# Side-chain recognition between a minibinder and a Panacea domain protein

The target, an antitoxin SocA-like Panacea domain-containing protein from Alphaproteobacteria: MTNLQLQKTLYLAQMTYMGQNDGEPLFEGSFEAWDYGPVEPSLYRKVRMFGSRPVSDVFLDARRFGDDDPRREFLMGICRDLLSKPASELVEITHWEDGAWAKNYVPGARGVQISDEDINQEYHDRLRAGDVEN

The starting minibinder, 83 residues long: QLLSAPATSALARRRFRRPPKIIEVPSVNYGGSDAALLNAFLRQAGDGDDDDDDDDAAGRYRSPEFQAQAMQIMEDAVSELRQ

Backbone model:
């Protein structure tokens, strides 16, 4: 799993979780609209040491979910779908013209924050369009 | 209550589909290889001077072992970001 895959996969996980949980986030993230889609900058800095190589275990303070935690099953469902996709498809999915990234993307102005409200709204808009499973 | 199985509906299949319309970024090569996209992504962040010629961007293996490792990385990232 590369840095690019991690950023896109975690964005889409956060969006889906928030939409299914009345806007409650899966994690405390501050996504920004970059040219290649949403990025969480603190996560980017954490894994930047891998460069183009696959990310390995660097999350030393992580507390793993219990085996029966529904968040584990949720993340497994997200991984199964998204990790089978080429990187170009992940980028295209996050570049949806009606999505939160598109609302906040300004060419040449990297770092524009994508609000949690916009992220939650994207889930509901995708659900109406038939682009996500309920 | 009895309902037909929803197995054939687009709403019942996959979580994410390629969208019908995107905002196209001129600098993004949407037809590029995974390696090319990764390097361009890193370069946008100022890490594009990674002089490693290793083409490990093809590390998107779909083996059960790869998926289990990727799942663990995602859980650990989520757990750390909840701090």
């Amino acid at each position: 799993m590369t840095n690019l895959q991690l950023q896109k996969t975690l964005y889409l996980a956060q969006m889906t979780y928030m939409g299914q949980n009345d806007g409650e986030p899966l994690f405390e993230g501050s996504f920004e609209a970059w040219d290649y889609g949403p990025v969480e900058p603190s996560l980017y800095r954490k894994v930047r040491m891998f460069g183009s190589r696959p990310v390995s275990d660097v999350f030393l303070d992580a507390r793993r979910f219990g085996d029966d935690d529904p968040r584990r099953e949720f993340l497994m469902g997200i991984c199964r779908d998204l990790l089978s996709k080429p990187a170009s498809e992940l980028v295209e999915i996050t570049h949806w013209e009606d999505g939160a990234w598109a609302k906040n993307y300004v060419p040449g102005a990297r770092g524009v924050q994508i609000s949690d409200e916009d992220i939650n709204q994207e889930y509901h808009d995708r659900l109406r369009a038939g682009d996500v499973e309920n | 209550q009895l309902l037909s199985a929803p197995a054939t509906s687009a709403l019942a299949r996959r979580r994410f589909r390629r969208p019908p319309k995107i905002i196209e970024v001129p600098s993004v090569n949407y037809g590029g290889s995974d390696a090319a996209l990764l390097n361009a992504f890193l370069r946008q962040a100022g890490d594009g001077d990674d002089d490693d010629d290793d083409d490990d961007a093809a590390g998107r293996y779909r083996s059960p072992e790869f998926q289990a490792q990727a799942m663990q990385i995602m859980e650990d990232a989520v757990s750390e970001l909840r701090q």

The site is broad and largely helical. An extended binder loop runs from a hydrophobic patch around target Leu12, Leu82 and Ile93 past target His95 and Trp101. The binder's second helix meets target Tyr36 and Tyr44, while its fourth lies along target Met1, Phe27, Phe59 and Phe65.

All structures and effects described here come from computation, not measurement, and real binding may differ. Each candidate is compared with the parent sequence, the best design up to that point.

## A70F+D76Y

In the fourth helix, binder Ala70 touches target Met1. Binder Asp76 forms a salt bridge with target Arg64 and lies against Phe59 and Ala62, near the like-charged Asp57. The predicted effect of A70F+D76Y is much weaker binding.

The phenylalanine reaches target Thr9, Cys79 and Leu83, and the tyrosine reaches Val55, but the salt bridge disappears and the pose shifts. Added bulk may keep the helix from seating, though neither swap is tested alone.

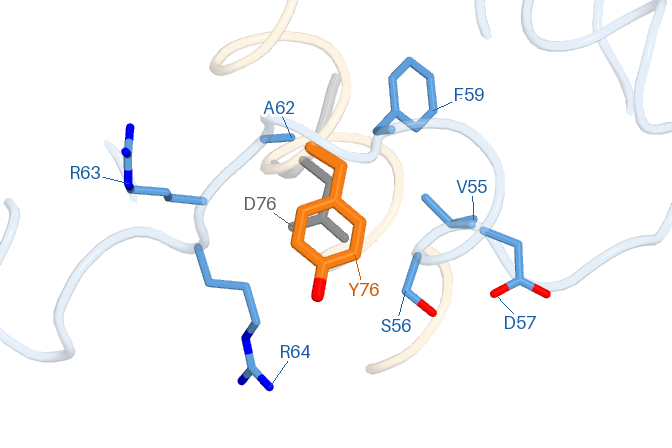
D76Y near target Val55, Phe59, Ala62 and Arg64, with the old side chain gray, the new one orange and target residues blue. Only one of the repeated predictions is pictured each time, with dashes for its possible hydrogen bonds; the text counts only contacts that most of the models share.

## A12L

Binder Ala12, in the first helix, has no lasting contact with the target. The A12L variant's predicted affinity stays about level with the parent sequence.

Leucine settles against target Thr16, Ile78, Asp81 and Leu82. Meanwhile, binder Phe16 loses contact with Leu82 and its backbone hydrogen bonds to target Asp81 and Lys85, so gains and losses may cancel.

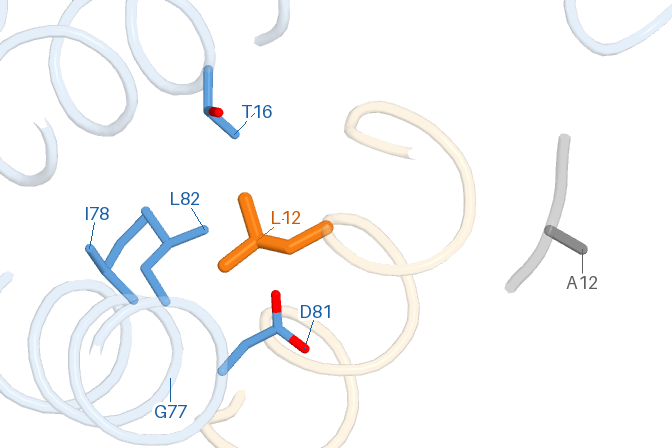
A12L beside target Thr16, Ile78, Asp81 and Leu82, with the old binder overlaid on the new pose.

## R14K+A57Q

Binder Arg14, in the first helix, only grazes target Asp81, and binder Ala57 is in a loop with no regular partner. Swap in R14K+A57Q and the binder is expected to bind much like the parent sequence.

Lysine hydrogen-bonds to the backbone of target Glu133, and glutamine touches target Pro54. Such peripheral polar contacts probably offer little over contact with water.

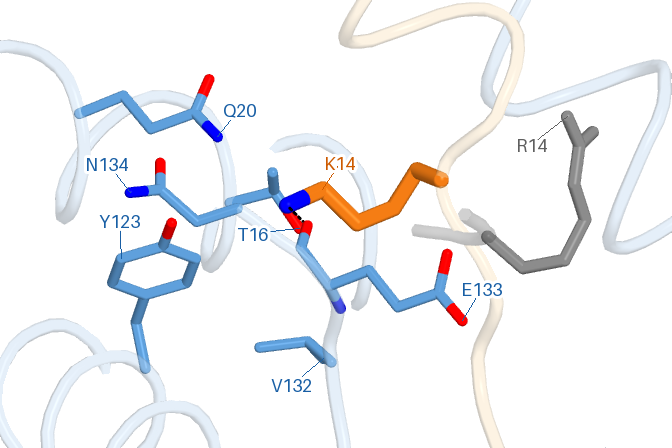
R14K near target Val132, Glu133 and Asn134, with the old binder overlaid on the new pose.

## Q44D+E80A

Binder Gln44, in the second helix, rests against target Trp34 and Tyr36 and hydrogen-bonds to the Asp35 backbone. In the fourth helix, binder Glu80 pairs with target Lys46 and touches Phe59, but sits near Asp61. Introducing Q44D+E80A leaves the computed affinity about the same.

Aspartate gains a salt bridge to target Arg110 while placing its charge near Asp35. Alanine gives up both an attraction and a repulsion. Each swap looks like an electrostatic trade.

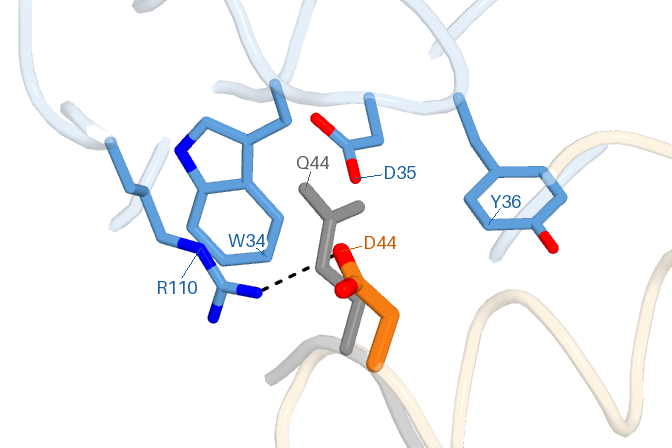
Q44D among target Trp34, Asp35, Tyr36 and Arg110.

## P19W

Binder Pro19 holds the extended loop against target Glu92, Ile93 and Trp96. The modelled effect of P19W is that binding becomes far weaker.

Tryptophan leaves that spot for target Leu12, Met15 and Leu82, and binder Phe16 loses its hold on Leu12 and Leu82. Proline restricts the backbone as well as supplying a compact nonpolar surface, and the loop probably depends on that combination.

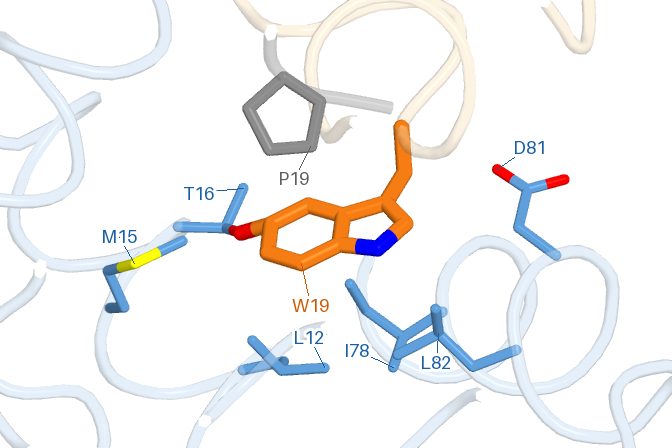
P19W near target Leu12, Met15 and Leu82, with the old binder overlaid on the new pose.

## R17F

In the same loop, binder Arg17 brushes target Ile93, Gly130 and Asp131. The R17F variant's affinity is predicted to remain close to that of the parent sequence.

The new ring lies against target Leu12, Leu82 and Ile93, while binder Phe16 moves toward target Tyr123 and Arg126. One phenylalanine appears to replace another on the patch. Since this displacement is tolerated, the P19W result more likely reflects losing proline than moving Phe16.

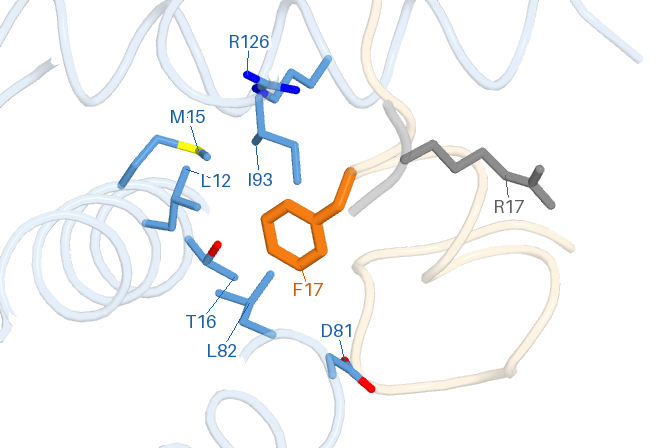
R17F beside target Leu12, Leu82, Ile93 and Arg126.

## D47L+Q72F

Binder Asp47, just beyond the second helix, hydrogen-bonds to target Tyr44 and forms a salt bridge with Arg48. Binder Gln72, in the fourth helix, touches target Arg64. Swap in D47L+Q72F and the model yields a weaker binder.

Leucine finds no stable partner, while phenylalanine simply keeps the Arg64 contact. Losing a carboxylate matched to both a hydroxyl and a positive charge is the likelier cause, although the pair does not isolate it.

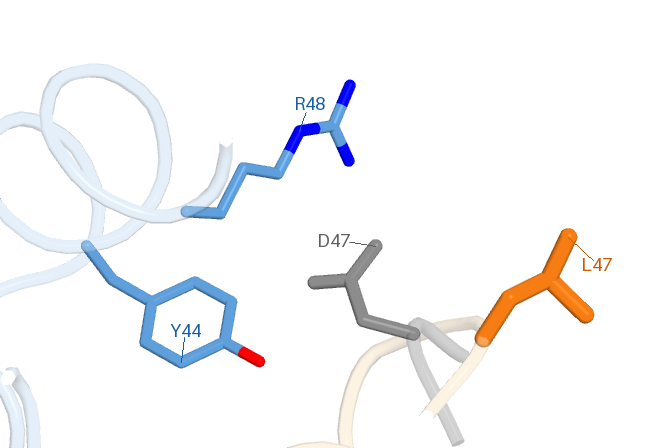
D47L with target Tyr44 and Arg48.

## D56I

Binder Asp56 ends an acidic stretch of loop and makes no consistent target contact. Introducing D56I roughly preserves the predicted affinity.

Isoleucine also stays clear of the target. A hydrophobic side chain presumably adds nothing without a surface to bury itself against.

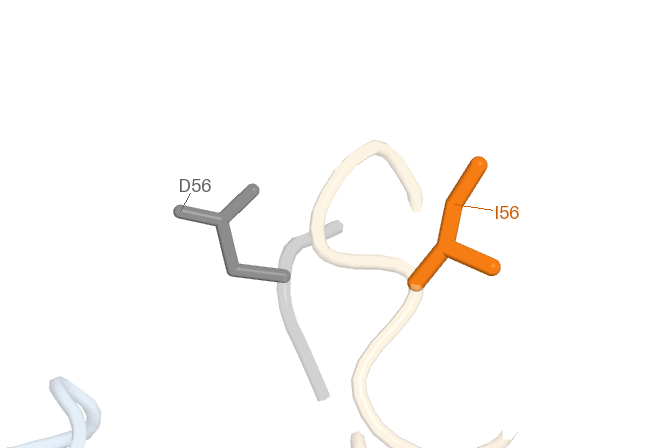
D56I, with the old binder overlaid on the new pose and no target residue near enough to draw.

## D34I+A45Q

These positions lie toward opposite ends of the second helix. Binder Asp34 touches target Pro86 and hydrogen-bonds to the Ala87 backbone, while binder Ala45 fits against target Trp34 and Tyr44. The expected effect of D34I+A45Q is a large loss of binding strength.

The model cannot place this candidate reliably, so its contacts are unknown. Isoleucine's side chain cannot hydrogen-bond, and glutamine may be too large for alanine's niche. Either could unseat the helix.

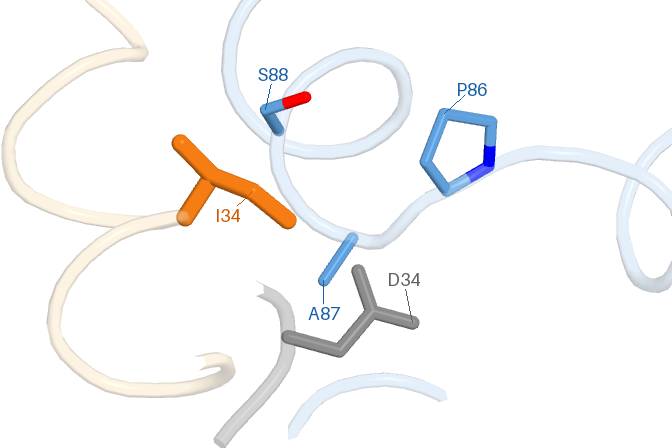
D34I near target Pro86, Ala87 and Ser88, with the variant overlaid on the parent's pose.

## A40L+F41L

Midway along the second helix, binder Ala40 touches target Tyr36, and binder Phe41 nestles among target Asn3, Leu4, Tyr36, Val39 and Tyr44. The A40L+F41L variant's computed affinity sinks far below that of the parent sequence.

No trustworthy binding geometry emerges. Leucine might crowd target Tyr36 from position 40 or fill the aromatic pocket poorly from position 41, and the two effects cannot be separated.

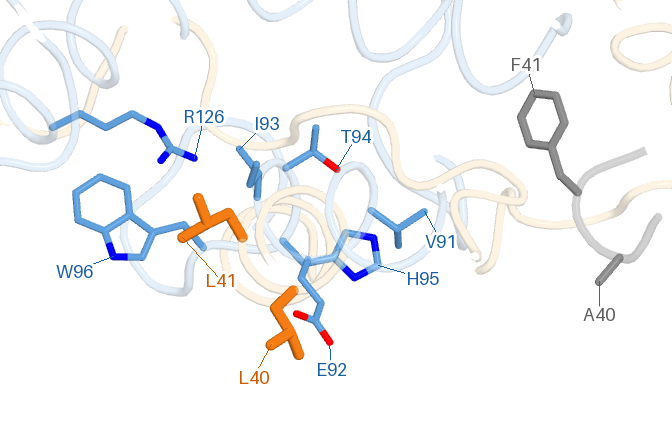
A40L+F41L overlaid on the parent's pose, with target Val91 through Trp96 and Arg126 drawn.

## G59Y+V78F

Binder Gly59, in the third helix, has no regular partner. Binder Val78, in the fourth, sits among target Leu26, Phe27, Phe65 and Leu75. Swap in G59Y+V78F and the binder is predicted to bind more weakly.

Tyrosine reaches target Thr2, but phenylalanine loses Leu75. Nearby, binder Glu75 and Arg82 lose their hydrogen bonds to the target backbone. This suggests that the larger ring props the helix away, though G59Y may contribute.

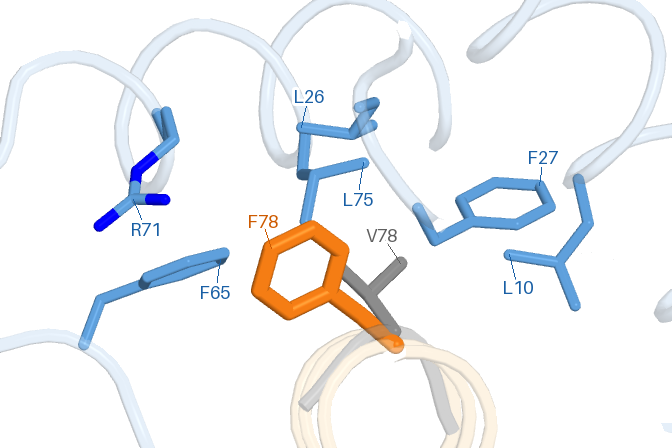
V78F among target Leu26, Phe27, Phe65 and Leu75.

## F41W

This swap alters only binder Phe41, in the pocket lined by target Asn3, Leu4, Tyr36, Val39 and Tyr44. Introducing F41W keeps the modelled affinity about where it was.

Tryptophan retains those neighbors and adds target Gln7, while binder Phe16 loses some contacts elsewhere. The pocket seems to accept a larger aromatic ring without rewarding it. The parent sequence is still the starting design.

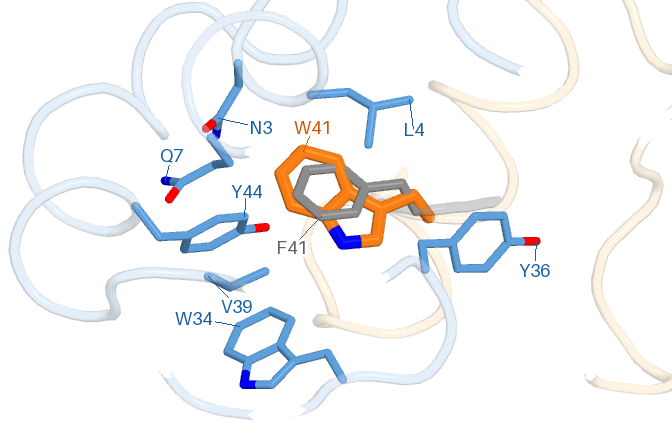
F41W among target Asn3, Leu4, Gln7, Tyr36, Val39 and Tyr44.

## R15L

At the end of the first helix, binder Arg15 makes only glancing contact with target Asp81 and Asp131. The predicted effect of R15L is stronger binding, and this candidate becomes the parent sequence.

Leucine lies against target Tyr123, Arg126 and Leu127, and its backbone hydrogen-bonds to Arg126. Binder Leu2 and Ala5 also engage target Pro70 and Glu73, respectively, although binder Phe16 loses its backbone hydrogen bonds. A loosely paired charge gives way to nonpolar packing, which probably helps dock the first helix.

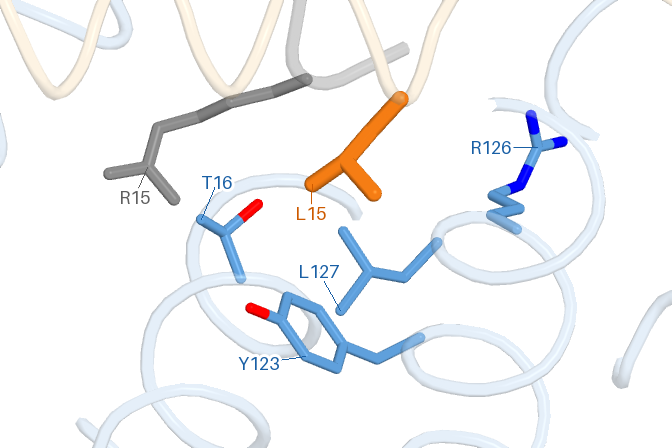
R15L beside target Tyr123, Arg126 and Leu127, with the old binder overlaid on the new pose.

## I23L

In the extended loop, binder Ile23 touches target Glu97 and Trp101 and shares a backbone hydrogen bond with His95. The I23L variant's expected affinity stays about level with the parent sequence.

Leucine keeps the bond and the Trp101 contact, exchanging target Glu97 for Ala102. The backbone pairing apparently accommodates either branching pattern.

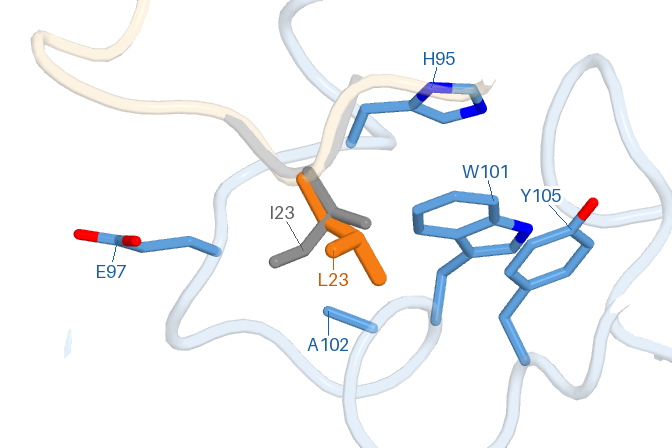
I23L near target His95, Glu97, Trp101 and Ala102.

## E75M

Binder Glu75, in the fourth helix, touches target Arg64 and Phe65, hydrogen-bonds to the Phe65 backbone and forms a salt bridge with target Arg72. Swap in E75M and the binder is predicted to bind about as well as before.

Methionine gives up the polar bonds but lies against target Phe65, Arg72 and Leu75. Nonpolar contact plausibly compensates at this mixed surface.

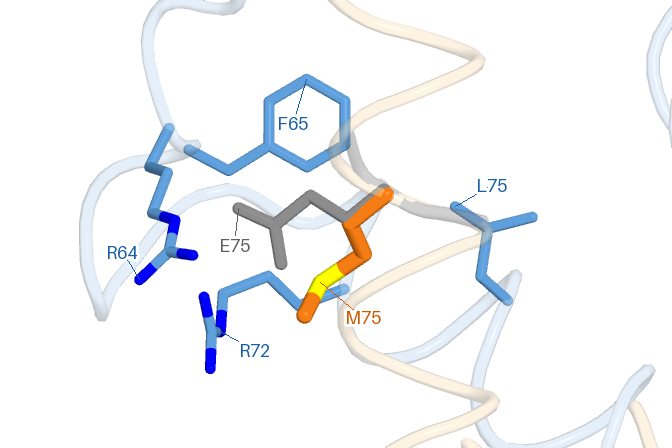
E75M among target Arg64, Phe65, Arg72 and Leu75.

## F16A+E75D

In the parent sequence, binder Phe16 covers target Leu12, Met15, Leu82, Ile93 and Arg126, while binder Glu75 bonds to target Phe65 and Arg72. Introducing F16A+E75D lowers the computed affinity.

Alanine retains only the Ile93 contact, whereas aspartate preserves glutamate's interactions. Position 75 also tolerates methionine, so the uncovered hydrophobic patch is the more probable cause, though F16A is not tested alone.

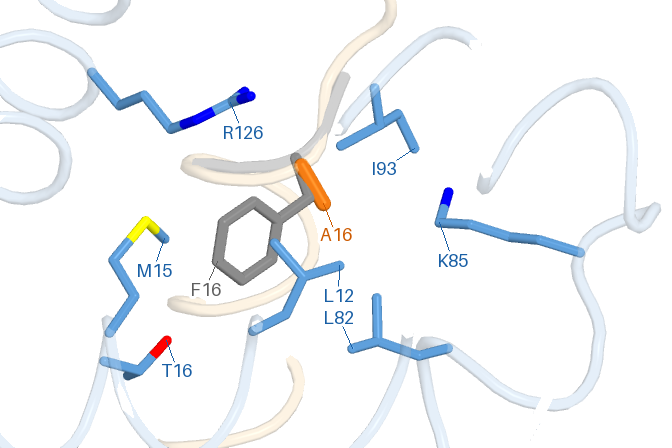
F16A facing target Leu12, Met15, Leu82, Ile93 and Arg126.

## Y61R+Q72R

Binder Tyr61, in the third helix, skims target Gln5 and Leu83, and binder Gln72 rests against target Arg64. The modelled effect of Y61R+Q72R is that binding gets stronger, and both swaps join R15L in the parent sequence.

Binder Arg61 extends along target Leu83, Ser84 and Lys85, while binder Arg72 lies near the like-charged target Arg64. The contacts point to position 61, but neither swap is isolated. They also leave the gain partly unexplained, since Tyr61 reaches the same stretch in the G59Y+V78F candidate.

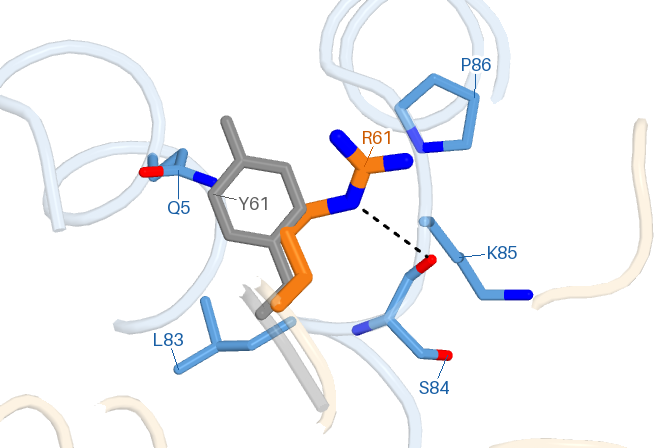
Y61R near target Gln5, Leu83, Ser84 and Lys85.

## M74L

Binder Met74 projects from the fourth helix toward target Met1, Thr9, Leu10 and Cys79. The M74L variant's predicted affinity remains about level with the parent sequence.

Leucine keeps these contacts and adds target Leu83. A similarly sized hydrophobic side chain seems to serve equally well, and the swap is not carried forward.

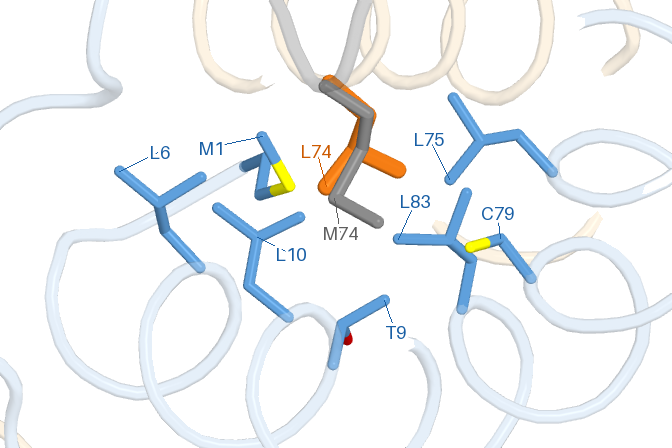
M74L among target Met1, Thr9, Leu10, Cys79 and Leu83.

## The design with R15L+Y61R+Q72R

The best design overall carries R15L+Y61R+Q72R. It has a confidently modelled interface and is predicted to bind more strongly than the starting design.

Its sequence is: QLLSAPATSALARRLFRRPPKIIEVPSVNYGGSDAALLNAFLRQAGDGDDDDDDDDAAGRRRSPEFQAQAMRIMEDAVSELRQ

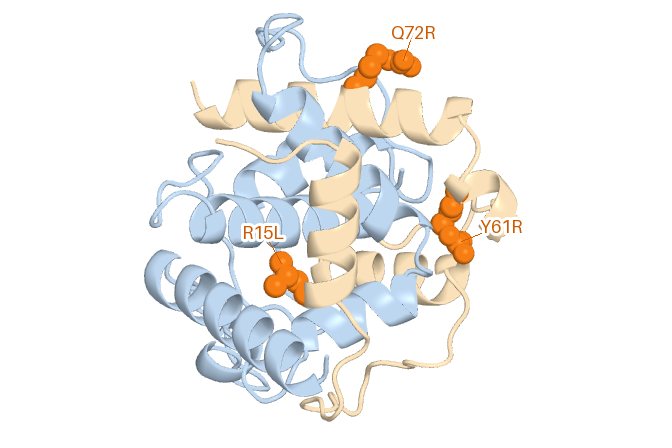
The whole final complex, with the target pale blue, the binder pale orange and side chains that differ from the start as orange spheres.

## What the target asks of a binder

The predictions favor leucine at binder position 15, against target Tyr123 and Leu127, an aromatic ring over the target's Leu12 and Leu82 patch, and proline at binder position 19. They also favor arginines at binder positions 61 and 72, with support only as a pair.

In the second helix, the modelled preference is for an aromatic side chain at position 41, small residues at 40 and 45, and aspartates at 34 and nearby 47. In the fourth, it is for compact residues at 70 and 78 and an aspartate at 76 facing target Arg64. These preferences rest mostly on paired swaps and are less certain. Binder positions 23 and 74 accept similar aliphatic side chains, and 75 accepts either glutamate or methionine.

The predictions argue against forcing bulk into close-fitting positions, uncovering the hydrophobic patch, or replacing well-paired aspartates with nonpolar residues. They give little reward for contacts that merely displace existing ones, or for hydrophobic groups that never reach the target.